# Minibinder variants against B9 domain-containing protein 2

The target is B9 domain-containing protein 2 from Crustacea, possibly a single domain of it.

Target sequence: MAEVHVIGQVTGGEGFTDASIFCKWSLQLGGGWRVVEGLSEGQTQADKSQSGEKVTWSHPIDLHLSTRGIQGWPRLLIQVYRQDDFGRIDLCGYGVLHIPSRPGHHTVTCPTWRPTGTLTEELRRAFLGGGPQLLSAEFMHSALERYRLHTVPSGVVHLELGILLRNFEKHGIMY

Starting binder sequence: SDYSESVEEFFEMIVKLFEDPGYKEETNKLILDFFKEKGEDATDDDLFEFMFENFFGMYMELLQ

Modelled complex:
Amino acid sequence: MAEVHVIGQVTGGEGFTDASIFCKWSLQLGGGWRVVEGLSEGQTQADKSQSGEKVTWSHPIDLHLSTRGIQGWPRLLIQVYRQDDFGRIDLCGYGVLHIPSRPGHHTVTCPTWRPTGTLTEELRRAFLGGGPQLLSAEFMHSALERYRLHTVPSGVVHLELGILLRNFEKHGIMY
Amino acid sequence: SDYSESVEEFFEMIVKLFEDPGYKEETNKLILDFFKEKGEDATDDDLFEFMFENFFGMYMELLQ
Repeated sequence: MAEVHVIGQVTGGEGFTDASIFCKWSLQLGGGWRVVEGLSEGQTQADKSQSGEKVTWSHPIDLHLSTRGIQGWPRLLIQVYRQDDFGRIDLCGYGVLHIPSRPGHHTVTCPTWRPTGTLTEELRRAFLGGGPQLLSAEFMHSALERYRLHTVPSGVVHLELGILLRNFEKHGIMY
Repeated sequence: SDYSESVEEFFEMIVKLFEDPGYKEETNKLILDFFKEKGEDATDDDLFEFMFENFFGMYMELLQ
């Protein structure tokens, strides 16, 4: 079994709204991967930017993973939320970050985006009439191609990630 | 860094799941079940959060 240690933090965010901002993250792994130790998901505390530019979370990540191979390499799913002065929570952005595969320290920036369209209404209309029905791949492809034009960039999430690899030489990986 | 790569991976994930004979029925069922639970109150934020949380695991299996 090859092993990966991921030790670092979700450092903070930049370019979001001037409300209180927090981040949820989750680890996504291929079928040959396993979490040996550590939390595979988390949520930062909220932080309100004093200047409207940056928030700081310093949220720790400490993971020990094992795998049979390199397929399905770990990703972090990033979801950023804001809480307004009335306590309402809205999603600010989504991101997908590939965990660095090289050993050592990495300063990583995860760009985020959010939807601005009406995909939910399009899909709901497709299910009118009740009961289960299968949407065709062609319908979904067409709807999603249009929907790509209705995404906008949001802020970025900054991470610091230390990567340690063990026993990867058995899988033909040298570092 | 360009956010378009993250958007493209997300949408490729969905397309591949709807195209793959081994996953397309489950993917459809998950979307149908989402609408049965959320009803008319569902928003795009609800849908995208649902897809983020439920589809990436299947996508990672498909990549094997």

All structures and outcomes described here come from computational prediction, and none has been checked by experiment.

Variant 1. With the binder mutations Y3W/G39Y/L63Y, the design is predicted to bind worse than the starting sequence, which remains the current lead. Y3, in the binder's first helix, rests against target strand residues P111, W113, V152 and P153, while G39 and L63 only graze the target. All three replacements add bulk and could crowd the interface, but the variant cannot be placed reliably, so the cause is uncertain.

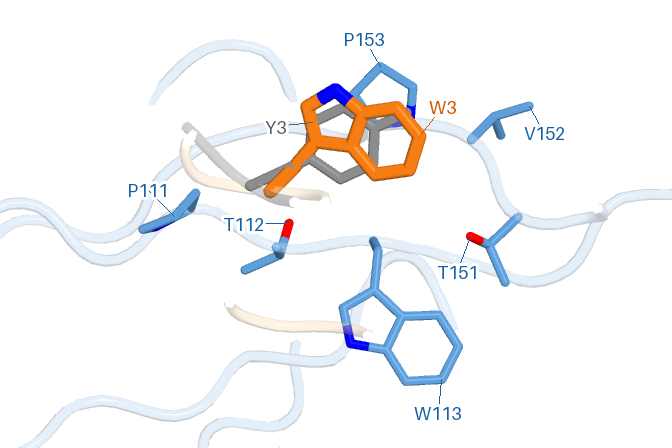
Y3W is shown near target P111, W113, V152 and P153, with the old side chain in gray, the new one in orange and the target's residues in blue. Here and below, any dashes link polar atoms that lie close in one sampled model; the text goes by what most predictions agree on, which may be fewer bonds.

Variant 2. E9W/A42S/Q64N is predicted to bind worse and is dropped. In the current lead, E9 forms a salt bridge with target R75 and a hydrogen bond with H98. Loop residue A42 bonds to target R124 through its backbone, and Q64 lies against target G31. The variant has no dependable binding geometry, but tryptophan cannot form the salt bridge, which makes that loss a plausible contributor.

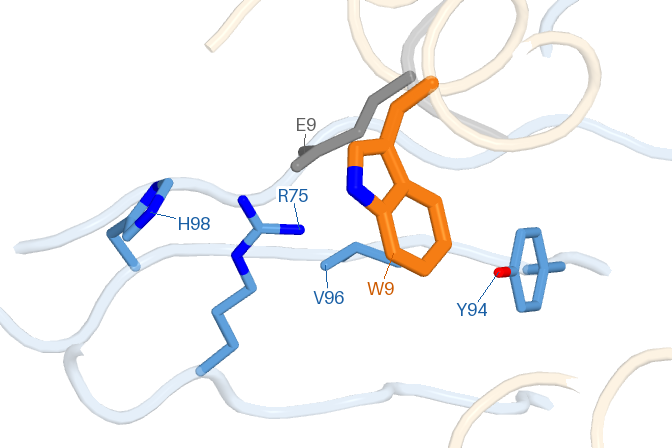
E9W is shown with target R75, Y94, V96 and H98.

Variant 3. S6Q/E19S/D45N is predicted to bind better and becomes the current lead. In the first helix, S6 hydrogen bonds to target W113 and the V96 backbone. The longer glutamine keeps both bonds, adds one to the target's P111 backbone and lies against G95, V96 and W113. S19 still only brushes target A137, and N45 keeps its backbone bond to target Y94. Binder D44 also picks up a bond to the target's G117 backbone. Q6 is the likeliest source of the gain, though removing two negative charges may also matter.

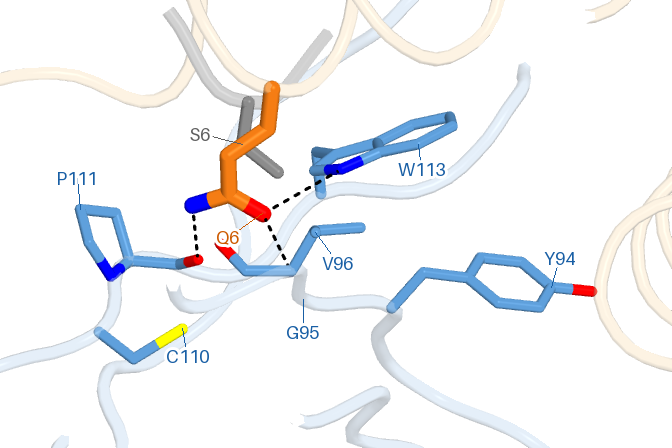
S6Q is shown with target G95, V96, P111 and W113.

Variant 4. For S19A/N45F/F52Y the prediction is worse binding, and the mutations are not kept. F52, in the third helix, sits on target strand residues L77, Q79, Y94 and V96. Tyrosine would push a hydroxyl into this largely nonpolar patch, while phenylalanine at 45 adds a ring where the backbone bonds to target Y94. S19 contributes little contact. With the variant's placement unresolved, either aromatic substitution could be responsible.

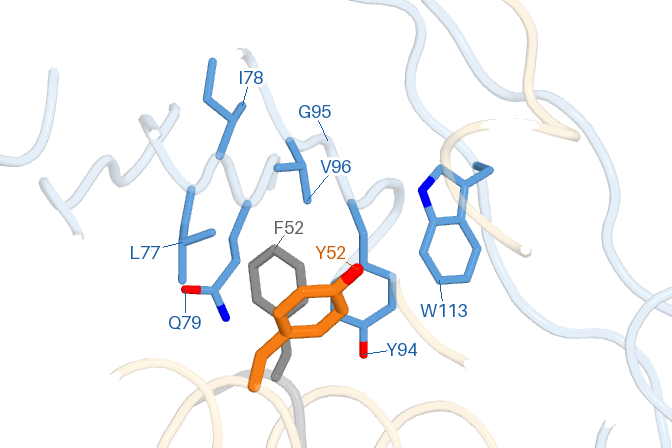
F52Y, laid onto the earlier design's pose, is shown with target L77, Q79, Y94 and V96.

Variant 5. F18K/L47N/M60F is predicted to bind much worse than the current lead, and no trustworthy complex emerges. F18 covers target L135 and M140, and L47 lies on target L119 and T120, so lysine and asparagine put polar groups at two hydrophobic contacts. M60 fits against target Q28, L29, G30, G72 and R75, where a rigid ring may adapt less easily than methionine. Any of the three could contribute.

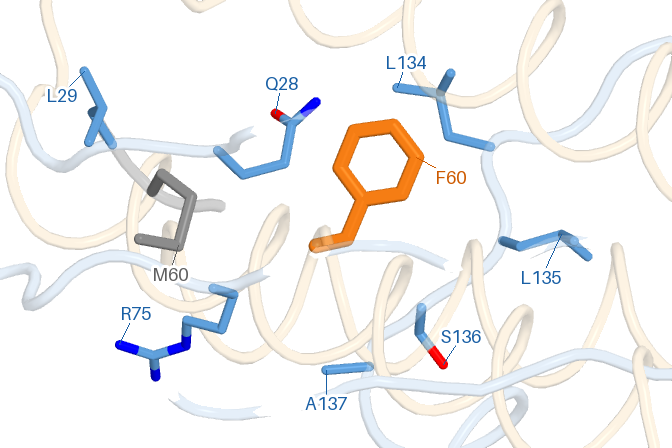
M60F, laid onto the earlier design's pose, is shown with target residues including Q28, L29 and R75.

Variant 6. With V7M/I14Y/D44W, predicted binding is much worse, and the current lead stays. D44, early in the third helix, hydrogen bonds to the backbone of target G117, T118 and T120 and to the T120 and Y147 side chains. Tryptophan cannot reproduce that network. V7 and I14, which touch target W113 and L144 respectively, also grow larger. The variant's orientation is uncertain, so lost hydrogen bonds and crowding are both only inferences.

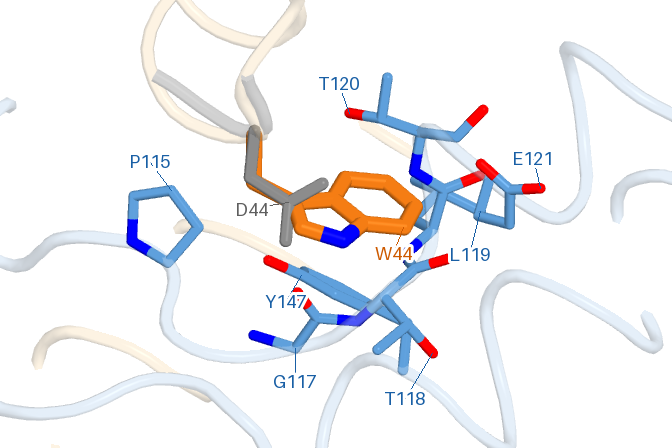
D44W, laid onto the earlier design's pose, is shown with target G117, T118, T120 and Y147.

Variant 7. S1V/Q6Y/V15I is set aside, as it is predicted to bind much worse. S1 makes only glancing contact with target P111, and V15, which rests on target H141, gains just one carbon. The most drastic change replaces the Q6 amide, bonded to the target's V96 and P111 backbone, with a bulky ring. That is a reasonable suspect, although there is no reliable structure to confirm it.

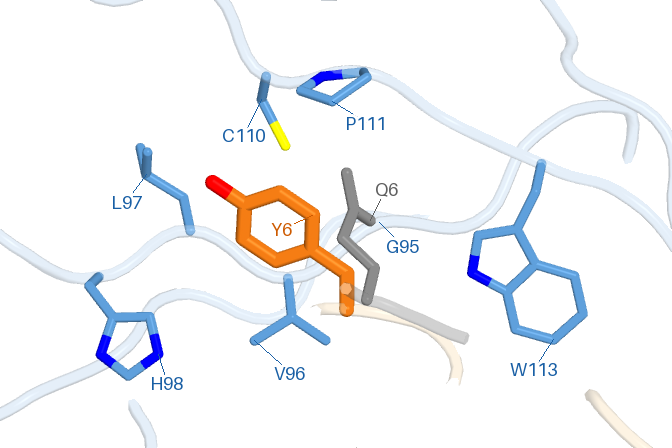
Q6Y is shown with target G95, V96, P111 and W113.

Variant 8. Q6L/Y59H/L63F is predicted to bind much worse and is discarded, with its docking left unsettled. Leucine is close to glutamine in size, but its side chain forms no hydrogen bonds. In the current lead, Y59 has no consistent target contact and L63 only skims target R75. Alongside variant 7, this suggests that position 6 needs a polar group suited to the target's exposed backbone, though neither variant changes it alone.

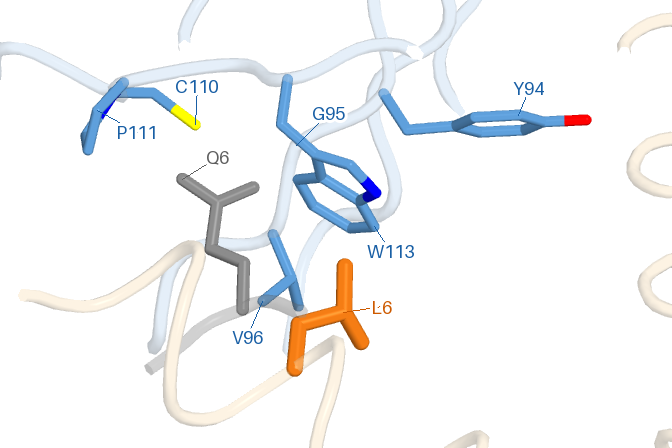
Q6L is shown with target G95, V96, P111 and W113.

Variant 9. F11L/F48V/E49Q is predicted to bind about as well as the current lead, which is retained. L11 keeps target L144 but loses Y147 and R148, and V48 keeps target Y94, W113 and P115 but loses L119 and Y147. Binder D44 also loses its hold on target Y147. In return, Q49 preserves the hydrogen bond to target Y81 and adds contact with L91 and Y94, while binder F10 and I14 reach target L149 and M140. These gains may offset the smaller side chains.

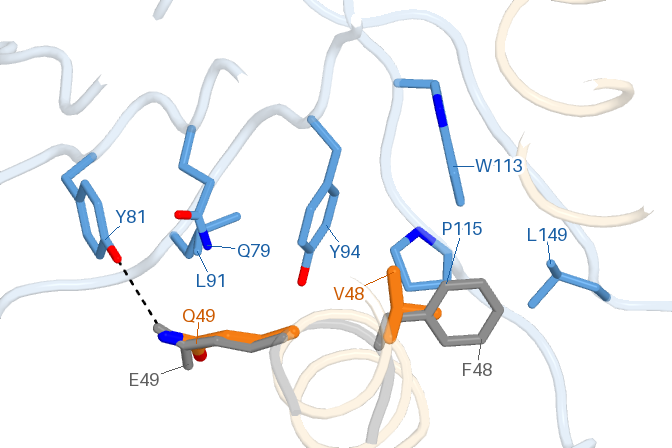
F48V and E49Q are shown with target Y81, L91, Y94, W113 and P115.

Variant 10. The combination V7S/F18Y/I31F is predicted to bind worse and goes no further. Serine removes nonpolar surface from the contact with target W113, and tyrosine brings a hydroxyl toward target L135 and M140. Phenylalanine enlarges the second-helix residue that meets target F127. Each could disturb a hydrophobic fit, but the modelled complex is too uncertain to distinguish them.

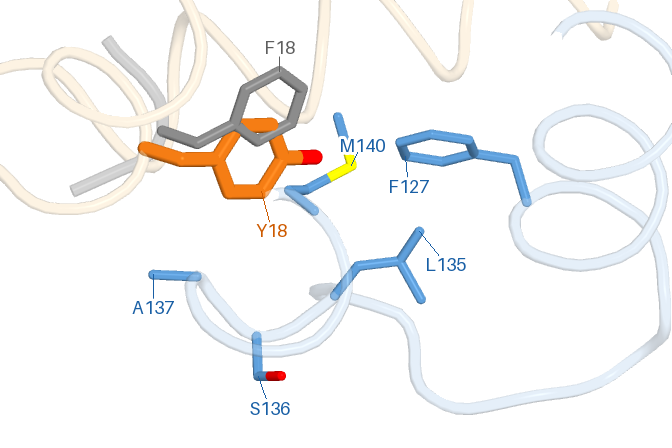
F18Y is shown with target F127, L135, A137 and M140.

Variant 11. S1Q/I31L/D44E is predicted to bind much better and takes over as the current lead. Q1 remains at the fringe of target P111, and L31 meets target F127 as isoleucine did. The visible change is at 44. Glutamate keeps the hydrogen bonds to the target's T118 and T120 backbone and to the T120 and Y147 side chains. It trades the G117 backbone bond for one to L119 and now nestles against both residues, although its own backbone no longer bonds to T120. The extra methylene probably seats the carboxylate better where the target's loop enters a helix, a site whose free backbone NH groups suit an acid. The other two mutations may share the credit.

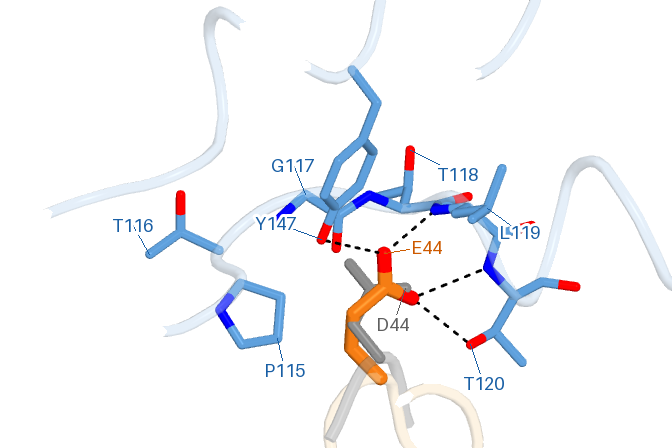
D44E is shown with target P115, G117, T118, L119, T120 and Y147.

Variant 12. E9Q/F18L/F56Y is predicted to bind much worse, so the current lead is unchanged. Glutamine removes the charge that pairs with target R75, and leucine offers less surface to target L135, A137 and M140. Tyrosine adds a hydroxyl where F56 lies on target Q28, L77 and V96. No convincing arrangement is found, which suggests that even conservative substitutions can be costly when made at several contacts together.

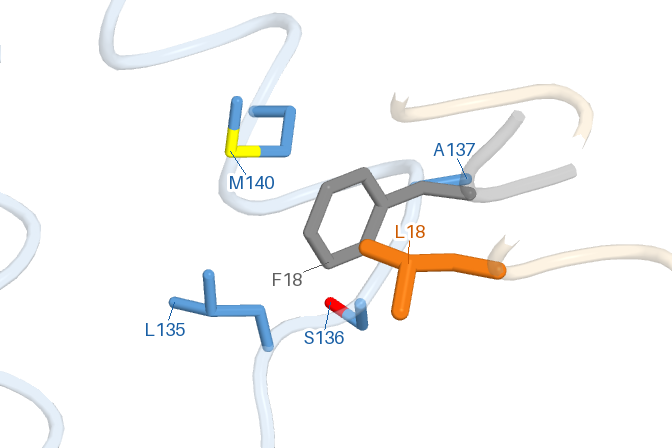
F18L is shown with target L135, S136, A137 and M140.

Variant 13. With E44P/E49Y/Q64E, the design is predicted to bind worse and is not carried forward. Proline touches only target P115 and loses all the hydrogen bonds of E44, and neighboring binder T43 loses its bond to target T120. Y49 leans on target Q79 and L91 but gives up the bonds to Y81 and Y94. E64 loosens the contact with target G31. The binder gains a few contacts elsewhere, including F35 with target L128, but these apparently do not make up for the lost polar interactions.

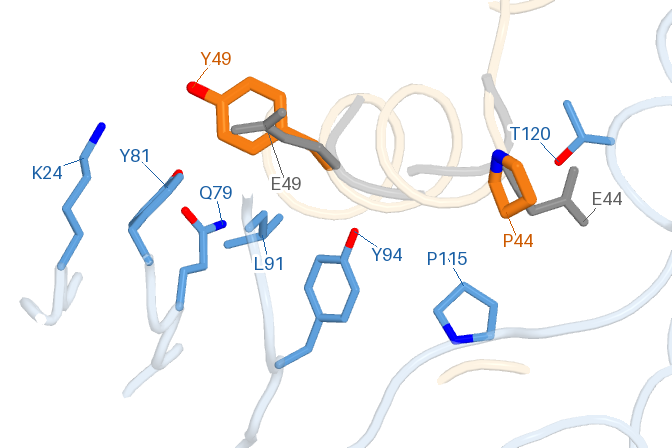
E44P and E49Y are shown with target Q79, Y81, L91, Y94, P115 and T120.

Variant 14. Y3F/E8Q/E53Q is predicted to bind worse and is rejected. F3 keeps the ring contacts with target W113, T151, V152 and P153 but lacks tyrosine's bond to the T151 backbone. Q8 reduces a salt bridge with target R148 to a hydrogen bond. Q53 loses both a salt bridge with target K24 and a bond to Q79. With shapes nearly preserved, the missing charges and hydroxyl are the likely explanation, despite a new bond from binder Q1 to target H98.

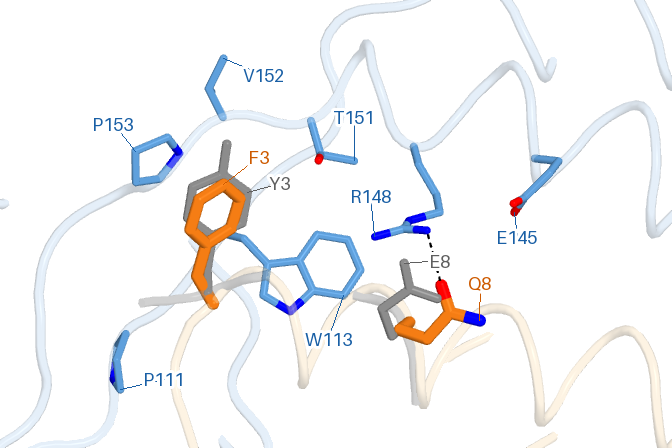
Y3F and E8Q are shown with target W113, R148, T151, V152 and P153.

Variant 15. For E40D/E49Q/Q64S, predicted binding is better, and this variant becomes the current lead. At the binder's C-terminus, Q64 simply lay against target G31, whereas the shorter serine touches G30 and hydrogen bonds to the G31 backbone. A small polar residue plausibly suits this glycine-rich loop. Q49 keeps the bonds to target Y81 and Y94, so that position does not appear to need a charge, and D40 stays at the margin of target R124. Binder E9 gains contact with target H98, while Q6 loses contact with target W113. No mutation is isolated as the cause.

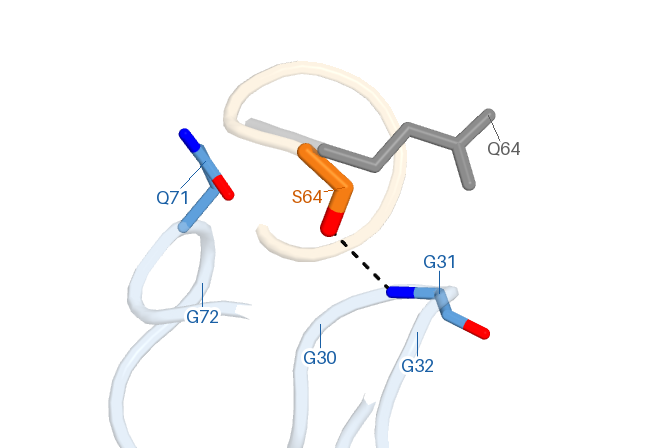
Q64S is shown with target G30, G31, G32, Q71 and G72.

Variant 16. F11M/L32K/L63E is predicted to bind worse, leaving the current lead in place. M11 retains target L144 but loses Y147 and R148. K32 still meets target F127, now with a charged side chain, and E63 loses the faint contacts with target Q71, G72 and R75. Leucine at 11 lost the same contacts in variant 9 with no net penalty, so the charges at 32 and 63 may matter, or that variant's other mutations may have compensated.

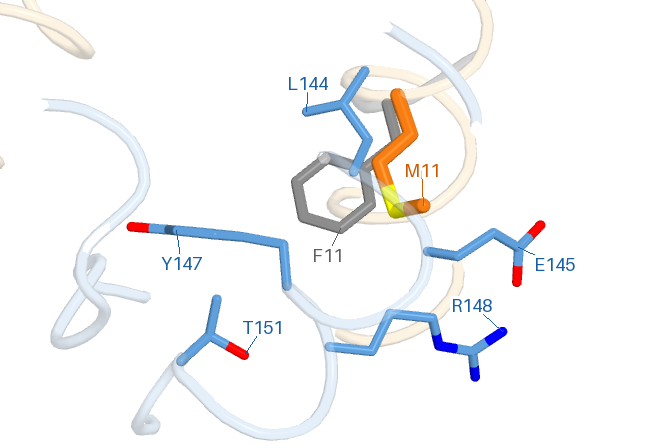
F11M is shown with target L144, Y147, R148 and T151.

The best design overall is variant 15, which carries S1Q/S6Q/E19S/I31L/E40D/D44E/D45N/E49Q/Q64S. It is predicted to bind much better than the starting design, and its interface is modelled with confidence.

Final binder sequence: QDYSEQVEEFFEMIVKLFSDPGYKEETNKLLLDFFKEKGDDATENDLFQFMFENFFGMYMELLS

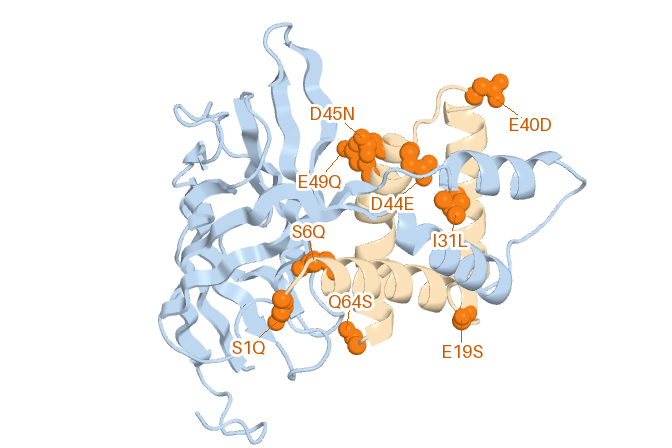
The final complex is shown with the target in pale blue, the binder in pale orange and the side chains that differ from the start as orange spheres.

Against this target, the predictions favor broad hydrophobic coverage held in place by specific polar contacts. Binder Y3, V7, F10 and F48 gather around target W113, and F52 and F56 cover the strand surface at L77 and V96. On the target's helices, binder F11 and I14 meet L144, F18 meets A137 and M140, L47 meets L119, and L31, L32 and F35 meet F127. These positions suit nonpolar or aromatic side chains, with some apparent room for smaller ones at 11 and 48.

Among the polar positions, the predictions favor glutamate at 44 for the target's T118 to T120 backbone and Y147, and glutamine at 6 for its V96 backbone. They also favor acids at 8, 9 and 53, facing target R148, R75 and the K24/Q79 region. A neutral amide serves at 49 beside target Y81, as does serine at 64 beside target G31.

The changes to avoid are replacing the hydrogen-bonding side chains at 6 and 44 with nonpolar or bulky ones, neutralizing the paired acids, and adding charges or hydroxyls to hydrophobic contacts such as F18. Because every variant combines mutations, each of these preferences is an inference from groups of changes.